Student: How does a binder grip a site where exposed aromatic rings lie among acidic loops and basic side chains?

Tutor: It has to cover the rings while finding partners for any polar groups it buries. Here the target is a YkgJ family cysteine cluster protein from Bacillota, and the binder is a nanobody. All structures and outcomes are computed, with no measured affinity behind them.

Student: Then here are the sequences, each numbered sequentially rather than by an antibody scheme.

Target: MDYKKIYKLAYDYMDNSIIDGDCGELCNYHCCRDFDSDGEKLGIYLMPYEYESMLRNSRFLEGVKVEKHSSKDYFISKKIKFLHYIFCGVESKCLREYRPIQCRTYPFEPHLEDDTLSLVVEKDQVHDCPLLSDTSKWREEFVRGIYMGWKELITIPKVYEFVVYESRRRVLERNISLILSDFSNDFIKRL

Starting nanobody: QVQLVESGGGSAQPGGSLRLSCAVSGSISSIHAAGWFRQAPGKQRELVARIDPIENTINYADSVKGRFTISRDNGWNTVYLQSNSLKPEDSAVYYCNVNSGRSARRPPKNYWGQGTQVTVSS

In silico complex, binder last:
Amino acid sequence: MDYKKIYKLAYDYMDNSIIDGDCGELCNYHCCRDFDSDGEKLGIYLMPYEYESMLRNSRFLEGVKVEKHSSKDYFISKKIKFLHYIFCGVESKCLREYRPIQCRTYPFEPHLEDDTLSLVVEKDQVHDCPLLSDTSKWREEFVRGIYMGWKELITIPKVYEFVVYESRRRVLERNISLILSDFSNDFIKRL
Amino acid sequence: QVQLVESGGGSAQPGGSLRLSCAVSGSISSIHAAGWFRQAPGKQRELVARIDPIENTINYADSVKGRFTISRDNGWNTVYLQSNSLKPEDSAVYYCNVNSGRSARRPPKNYWGQGTQVTVSS
Repeated sequence: MDYKKIYKLAYDYMDNSIIDGDCGELCNYHCCRDFDSDGEKLGIYLMPYEYESMLRNSRFLEGVKVEKHSSKDYFISKKIKFLHYIFCGVESKCLREYRPIQCRTYPFEPHLEDDTLSLVVEKDQVHDCPLLSDTSKWREEFVRGIYMGWKELITIPKVYEFVVYESRRRVLERNISLILSDFSNDFIKRL
Repeated sequence: QVQLVESGGGSAQPGGSLRLSCAVSGSISSIHAAGWFRQAPGKQRELVARIDPIENTINYADSVKGRFTISRDNGWNTVYLQSNSLKPEDSAVYYCNVNSGRSARRPPKNYWGQGTQVTVSS
């Protein structure tokens, strides 16, 4: 399986802006500089094979701390075994062509139930993103691009397992505020 | 802040039982997993038991299988370790660990208690 080809296609699908303009300017790039309630800096997970396929040996990693989180020490599916976790060093000028999947997909998360892919927004948010309070500005091409990107990514077995694990967690924790479905026919159905 | 307080430790005779409890309090978001670990002097901390309702799994270290049982109450206010048929090699400080999941983008936050001593006579 050619992971780099799959990730390049997903990155291309997920290259649209969620609004007209740069959403980071609405909140002073809060996602890139966020801290938890204990004052520890928050990073993001890379998807399986993403580090090796898209980011290793790139300029994106200048000033970026990278950790390896094992299923032995973290609540990550044993079928995946580990994920890379990164702390972005860029405050306001990200090398956008290297933005990881988790930055491209926000605020949407992929959700799998009965082998059916949808997009969801989680209830529990680390910060108050302005885009979540006014959904009328969301561009449809962004949302459809996110869906198409994830549809490609879940062809990778470990990515599929990641999404299933997180989907089960969301259901168990009742952590869904919005579901977007029916991408194949008409306007996207909101539930 | 989330606080974990272990209790139920102490001294036991070989073959005896202890029930360890971990009280979870504070500003609690969703908890999706918990575990018990132990550390004997001069040894690395080791997993004893882990419960993960997301994968619907419970895992035990080989050294405690059939003797120890992990459980929790509804709402994750208390996590238990029922420790039966105790042996001298079970002597250690036992630590509770709970994990609060946030999102797919970010690791669950780990919380640890201060530990409770279990001593089994040789």

What happens with serine in place of Arg50 and leucine in place of Pro107?

Tutor: The predicted effect is neutral, so the starting design remains the incumbent. In the binder's CDR2, Ser50 gives up arginine's contact with target Phe75. In CDR3, Leu107 keeps target Tyr85 but loses Tyr45 and His69. These contacts seem dispensable at this stage.

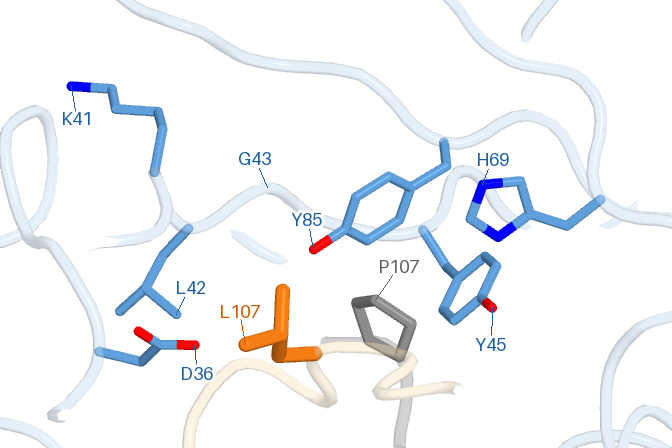
Leucine in place of Pro107 near target Tyr45, His69 and Tyr85, with the old side chain gray, the new one orange and target residues blue. Dashes in these pictures mark polar contacts in a single prediction; the description keeps to bonds found in a majority of the models.

Student: What about asparagine in place of Ser103 and histidine in place of Asn110?

Tutor: The predicted effect is positive, and this mutant becomes the incumbent. Both edits lie in CDR3. Ser103 only grazes the target, whereas the longer Asn103 hydrogen-bonds to the backbone of target Asp124. Position 110 stays marginal. The new bond may help, but contacts also change elsewhere.

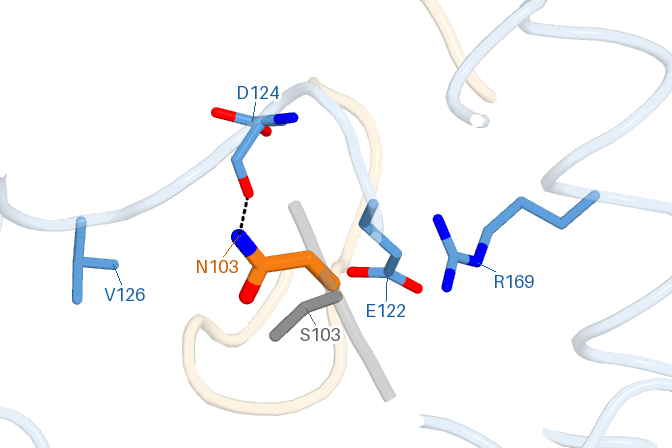
Asparagine in place of Ser103, with target Glu122, Asp124, Val126 and Arg169.

Student: And glycine in place of Ser30, with valine in place of Ile54?

Tutor: This pair has a positive predicted effect and is carried forward. CDR1's Gly30 loses serine's hydrogen bond to target Glu173, but the pose shifts, and binder Ile31 now bonds there through its backbone and lies against target Arg169 and Leu172. The smaller Val54 adds target Phe75 and Arg168 to Tyr165 and Arg169. Trimming may let the loops settle closer.

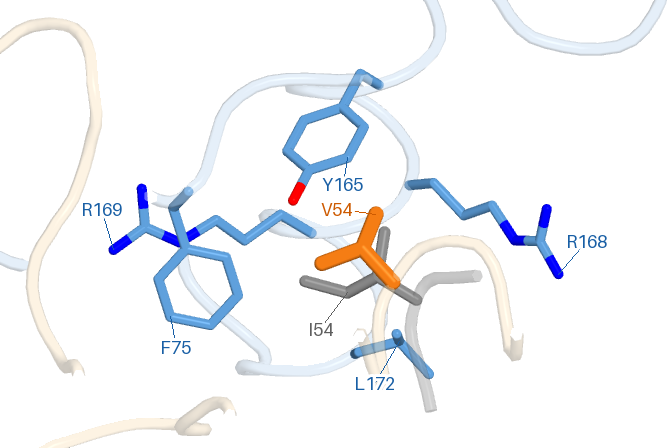
Valine in place of Ile54, with target Phe75, Tyr165, Arg168, Arg169 and Leu172.

Student: Threonine in place of Ile28 and arginine in place of Ser100?

Tutor: Strongly negative, by prediction. Position 28 makes no lasting contact either way, and position 100 merely goes from brushing target Phe75 to brushing Asp38. Those contacts explain little, but the binder moves and its Ile31 loses the new hold.

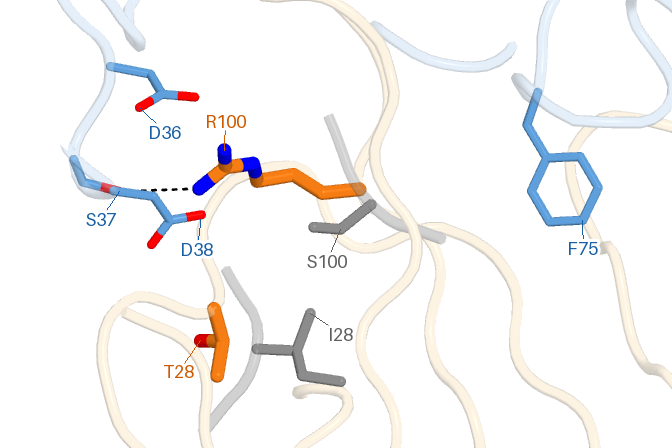
Arginine in place of Ser100 and threonine in place of Ile28, with target Asp36, Ser37, Asp38 and Phe75.

Student: How about tyrosine in place of Asn99 and isoleucine in place of His110?

Tutor: The predicted effect is negative. In the incumbent, Asn99 and His110 hydrogen-bond to the target backbone at Phe75 and Asp73, respectively. Tyr99 just rests against Phe75, Ile110 loses contact, and the pose shifts. This loop's exposed backbone seems to favor compact polar partners.

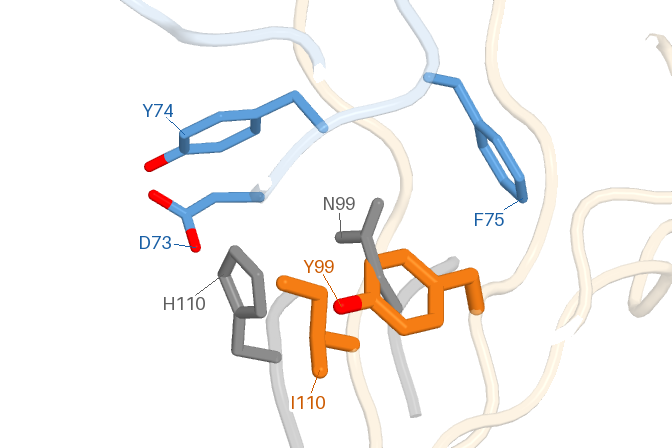
Tyrosine in place of Asn99 and isoleucine in place of His110, with target Asp73, Tyr74 and Phe75.

Student: Lysine in place of Glu55 and aspartate in place of Arg106?

Tutor: Here the predicted effect is severely negative, and no reliable placement emerges. Glu55 hydrogen-bonds to target Ser77 and touches Tyr165, while Arg106 skims target Asp124 and Val126. Aspartate near Asp124 could be repelled, but either charge reversal might be responsible.

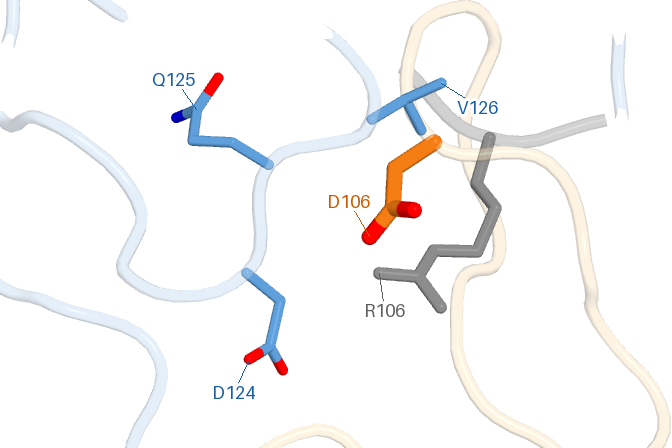
Aspartate in place of Arg106, with target Asp124, Gln125 and Val126.

Student: Glycine in place of Ile31 and lysine in place of Arg102?

Tutor: The prediction is negative. Lys102 gains contact with target Tyr45 and a backbone bond to Arg169, both of which arginine only grazes. But Gly31 hardly reaches the target, where isoleucine covers Phe75, Arg169, Leu172 and Glu173. Losing that hydrophobic filling plausibly outweighs the gain.

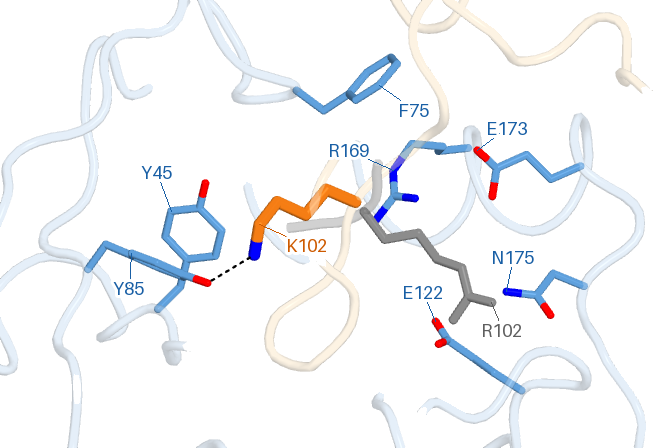
Lysine in place of Arg102, with target Tyr45, Phe75, Arg169 and Glu173.

Student: What of leucine in place of Arg50 and methionine in place of Arg105?

Tutor: A large negative effect is predicted. Unlike at the start, Arg50 now hydrogen-bonds to the target backbone at Ser71 and Tyr74; leucine can only lean on Phe75. Met105 keeps target Tyr106 and adds Cys31, but forfeits a salt bridge to Glu109 and a bond to Gln102. The pose shifts too.

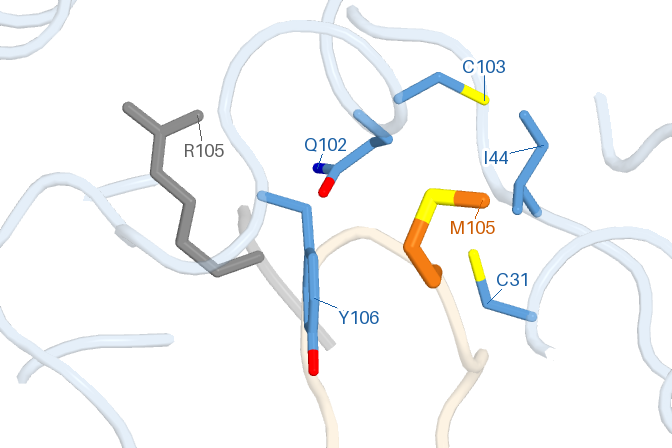
Methionine in place of Arg105, with the old binder laid onto the new pose near target Cys31, Gln102 and Tyr106.

Student: Phenylalanine in place of His32 and lysine in place of Asn99?

Tutor: The predicted effect is markedly negative. Phe32 reaches target Leu172 and Glu173, where histidine only brushes Phe75. Lys99 touches Phe75 without asparagine's backbone bond, and the shifted pose pulls binder Pro53 and Val54 off that ring. Added bulk may disturb the fit.

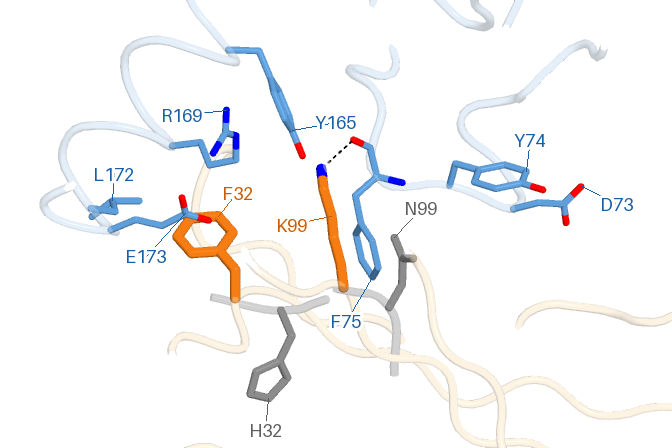
Lysine in place of Asn99 and phenylalanine in place of His32, with target Phe75, Leu172 and Glu173.

Student: Leucine in place of Glu55 and proline in place of Arg102?

Tutor: That mutant's predicted effect is heavily negative. Leu55 keeps target Tyr165 but cannot hydrogen-bond to Ser77. Pro102 gains target Ile76 and a backbone bond to Arg169, yet its rigid ring may redirect CDR3. The binder shifts, and its Ile31 loses its hold.

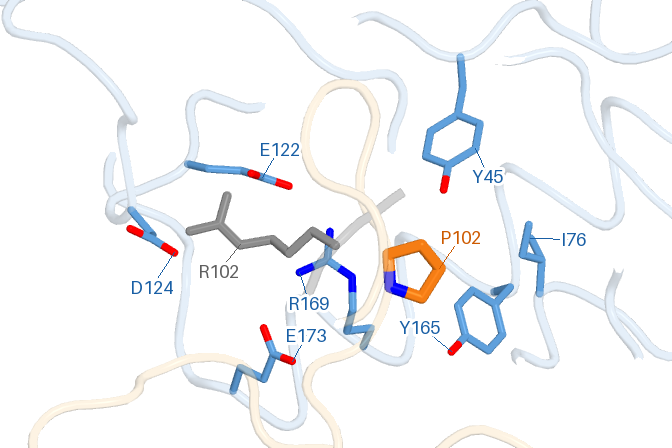
Proline in place of Arg102, with target Tyr45, Ile76 and Arg169.

Student: Glycine in place of Arg105 and asparagine in place of His110?

Tutor: The predicted effect is strongly positive, giving a new incumbent. Gly105 abandons arginine's contacts, salt bridge included, and pairs backbone to backbone with target Asp124, perhaps because glycine can bend and approach closely. The restored Asn110 keeps histidine's contacts and adds a hydrogen bond to target Asp73's side chain. Binder Phe37 and Arg50 also engage target Lys72. Neither edit can take sole credit.

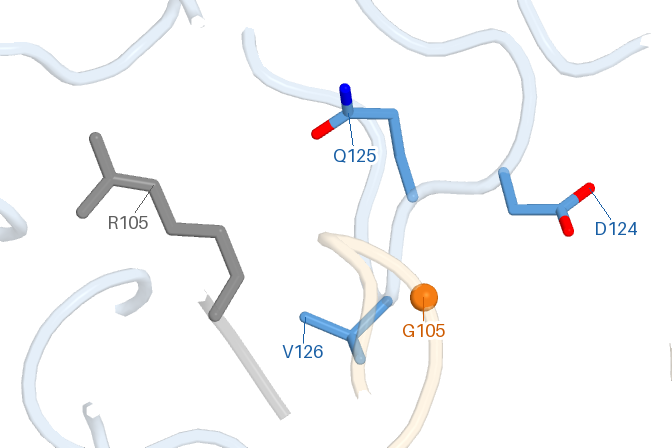
Glycine in place of Arg105, with the old binder laid onto the new pose near target Asp124, Gln125 and Val126.

Student: Lysine in place of Arg102 and arginine in place of Ala104?

Tutor: Negative, according to the prediction. Arg102 now lies on target Leu42 and Tyr45 and bonds to Gly43's backbone. Lysine instead forms a salt bridge with target Glu166, but sits near positive Arg169. Arg104 trades alanine's backbone bonds with target Glu122 and Val126 for contact with Tyr106. Binder Asn103 and Gly105 release target Asp124, suggesting that the loop's pairing unravels.

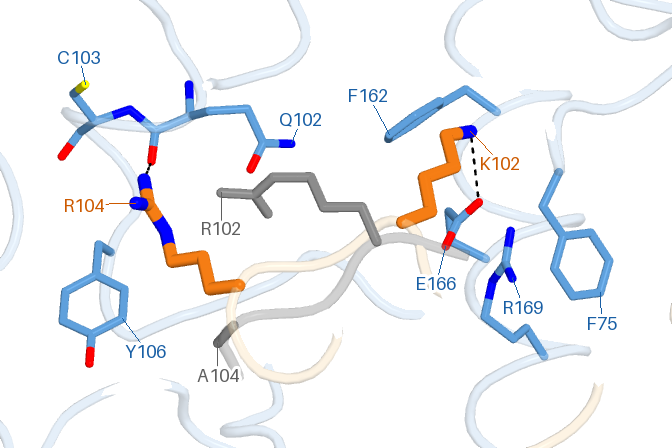
Lysine in place of Arg102 and arginine in place of Ala104, with target Tyr106, Glu166 and Arg169.

Student: Proline in place of Arg102 and phenylalanine in place of Gly105?

Tutor: The predicted effect is sharply negative. Pro102 leaves arginine's partners for target Val126 and Asn175. Phe105 touches target Met47 and Phe162, among others, but loses the Asp124 pairing, and the pose shifts. New hydrophobic contact apparently cannot compensate.

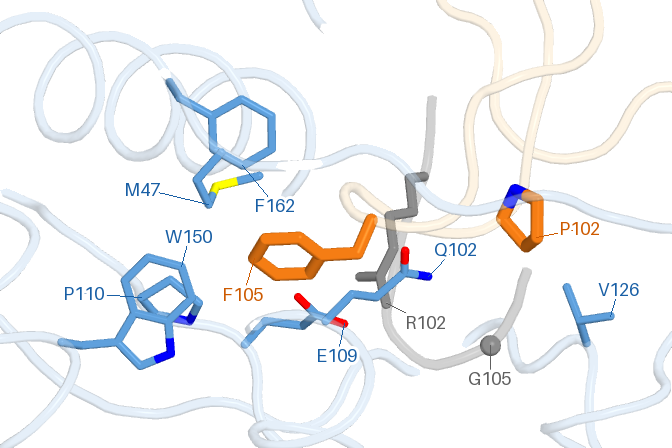
Proline in place of Arg102 and phenylalanine in place of Gly105, with the old binder laid onto the new pose near target Met47, Val126 and Phe162.

Student: Isoleucine in place of Val54 and arginine in place of Gly105?

Tutor: These reversions have a negative predicted effect. Ile54 keeps valine's partners and adds a backbone bond to target Arg168. Arg105 lies against target Asp124 and Gln125 without glycine's backbone pairing, which looks the likelier cost.

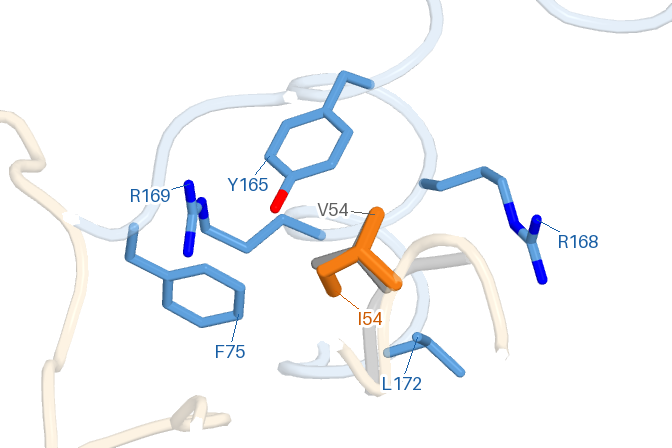
Isoleucine in place of Val54, with target Phe75, Tyr165, Arg168 and Arg169.

Student: Tyrosine in place of Arg50 and lysine in place of Arg106?

Tutor: Prediction gives a large negative effect. Tyr50 exchanges hydrogen bonds to the target backbone at Ser71, Lys72 and Tyr74 for contact with Phe75. In the shifted pose, Lys106 lacks arginine's salt bridges to target Asp124 and Glu173. Charge alone may not replace arginine's broad, hydrogen-bonding tip.

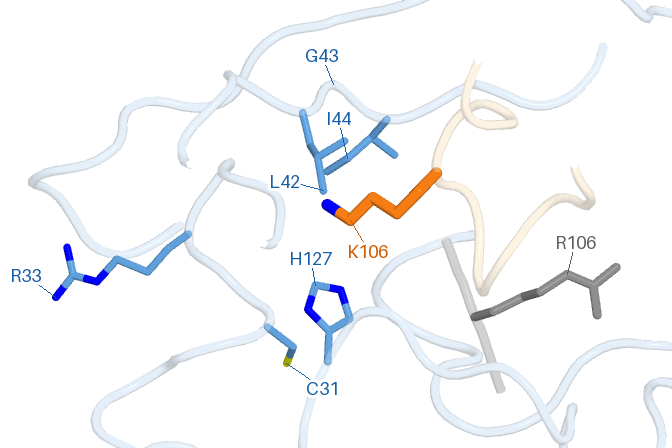
Lysine in place of Arg106, with the old binder laid onto the new pose near target Cys31, Arg33, Leu42 and His127.

Student: Phenylalanine in place of Asn99 and threonine in place of Pro108?

Tutor: The predicted effect is strongly negative. Phe99 meets target Tyr74 and Phe75 but cannot make asparagine's current bond to the Asp73 backbone. Thr108 loses proline's seat against target Tyr74 and Tyr85. The pose moves, and either loss could contribute.

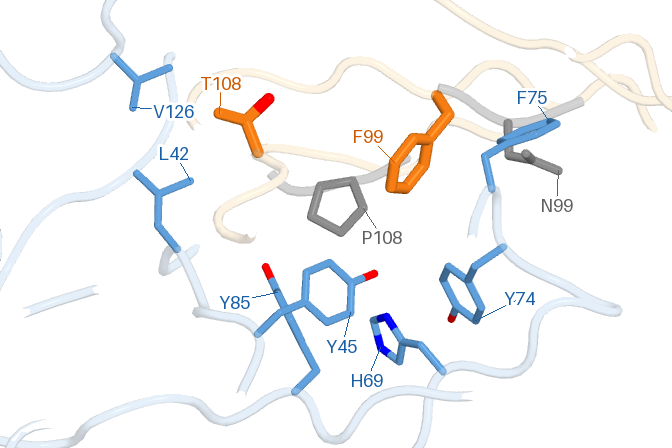
Phenylalanine in place of Asn99 and threonine in place of Pro108, with target Tyr74, Phe75 and Tyr85.

Student: Aspartate in place of Asn59 and leucine in place of Ser100?

Tutor: Decidedly negative in the prediction, and by a wide margin. CDR2's Asp59 turns a hydrogen bond with target Lys78 into a salt bridge, while Leu100, like serine, only skims target Phe75. These contacts don't explain the result, though binder Phe37 and Arg50 lose packing against target Lys72.

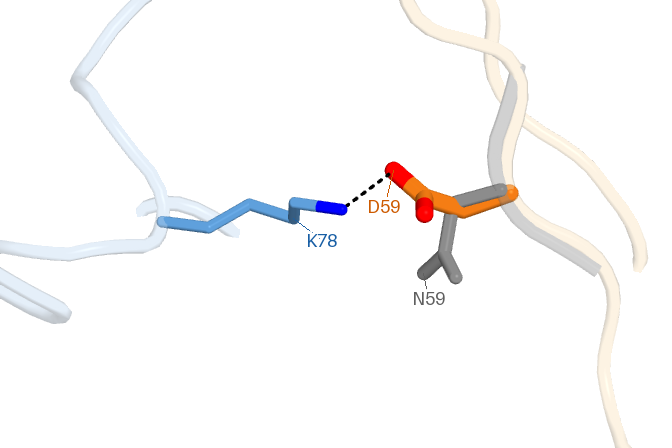
Aspartate in place of Asn59, with target Lys78.

Student: Serine in place of Pro108 and tyrosine in place of Asn110?

Tutor: The predicted effect is large and negative. Ser108 leaves target Tyr74 and Tyr85 for a hydrogen bond to Arg169. Tyr110 touches target Tyr74 and Phe75 but drops the Asp73 bonds. The binder shifts, probably for want of these anchors.

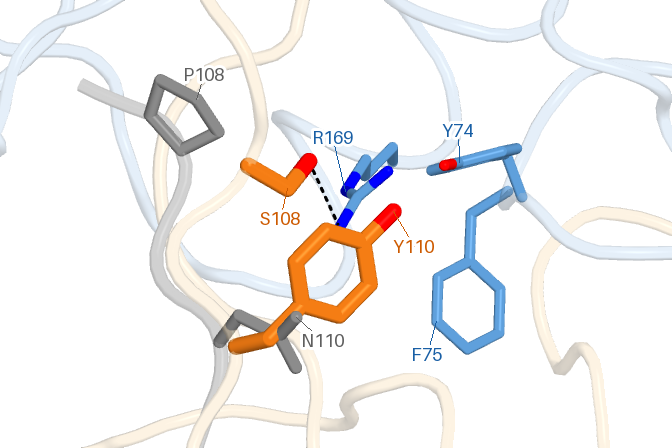
Tyrosine in place of Asn110 and serine in place of Pro108, with the old binder laid onto the new pose near target Tyr74, Phe75 and Arg169.

Student: Which design is best overall?

Tutor: The incumbent carrying Gly30, Val54, Asn103 and Gly105, with Asn110 restored. Its predicted improvement over the start is large, and its modelled interface is confident.

Final nanobody: QVQLVESGGGSAQPGGSLRLSCAVSGSISGIHAAGWFRQAPGKQRELVARIDPVENTINYADSVKGRFTISRDNGWNTVYLQSNSLKPEDSAVYYCNVNSGRNAGRPPKNYWGQGTQVTVSS

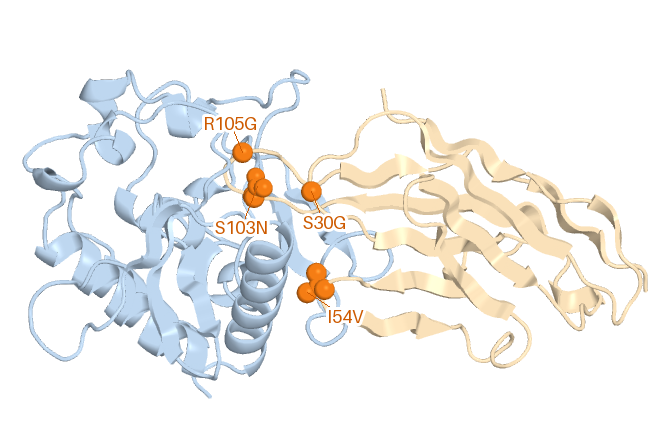
The final complex, with the target pale blue, the binder pale orange and side chains that differ from the start as orange spheres.

Student: So what does this target want?

Tutor: Since edits come in pairs, individual preferences are inferences. The predictions favor aliphatic side chains at binder positions 31 and 54, covering target Phe75 and the helix around Arg169, and proline at 108 against target Tyr74 and Tyr85. The target loop from Ser71 to Tyr74 favors hydrogen-bonding partners: binder Arg50, Asn99 and Asn110. Around target Asp124 and Val126, binder Asn103 and the small Ala104 and Gly105 supply close hydrogen bonds, flanked by arginines at 102 and 106. The predictions disfavor replacing these polar anchors with hydrophobic bulk, crowding positions 104 and 105, or stiffening 102 with proline, even when the edit brings a new contact.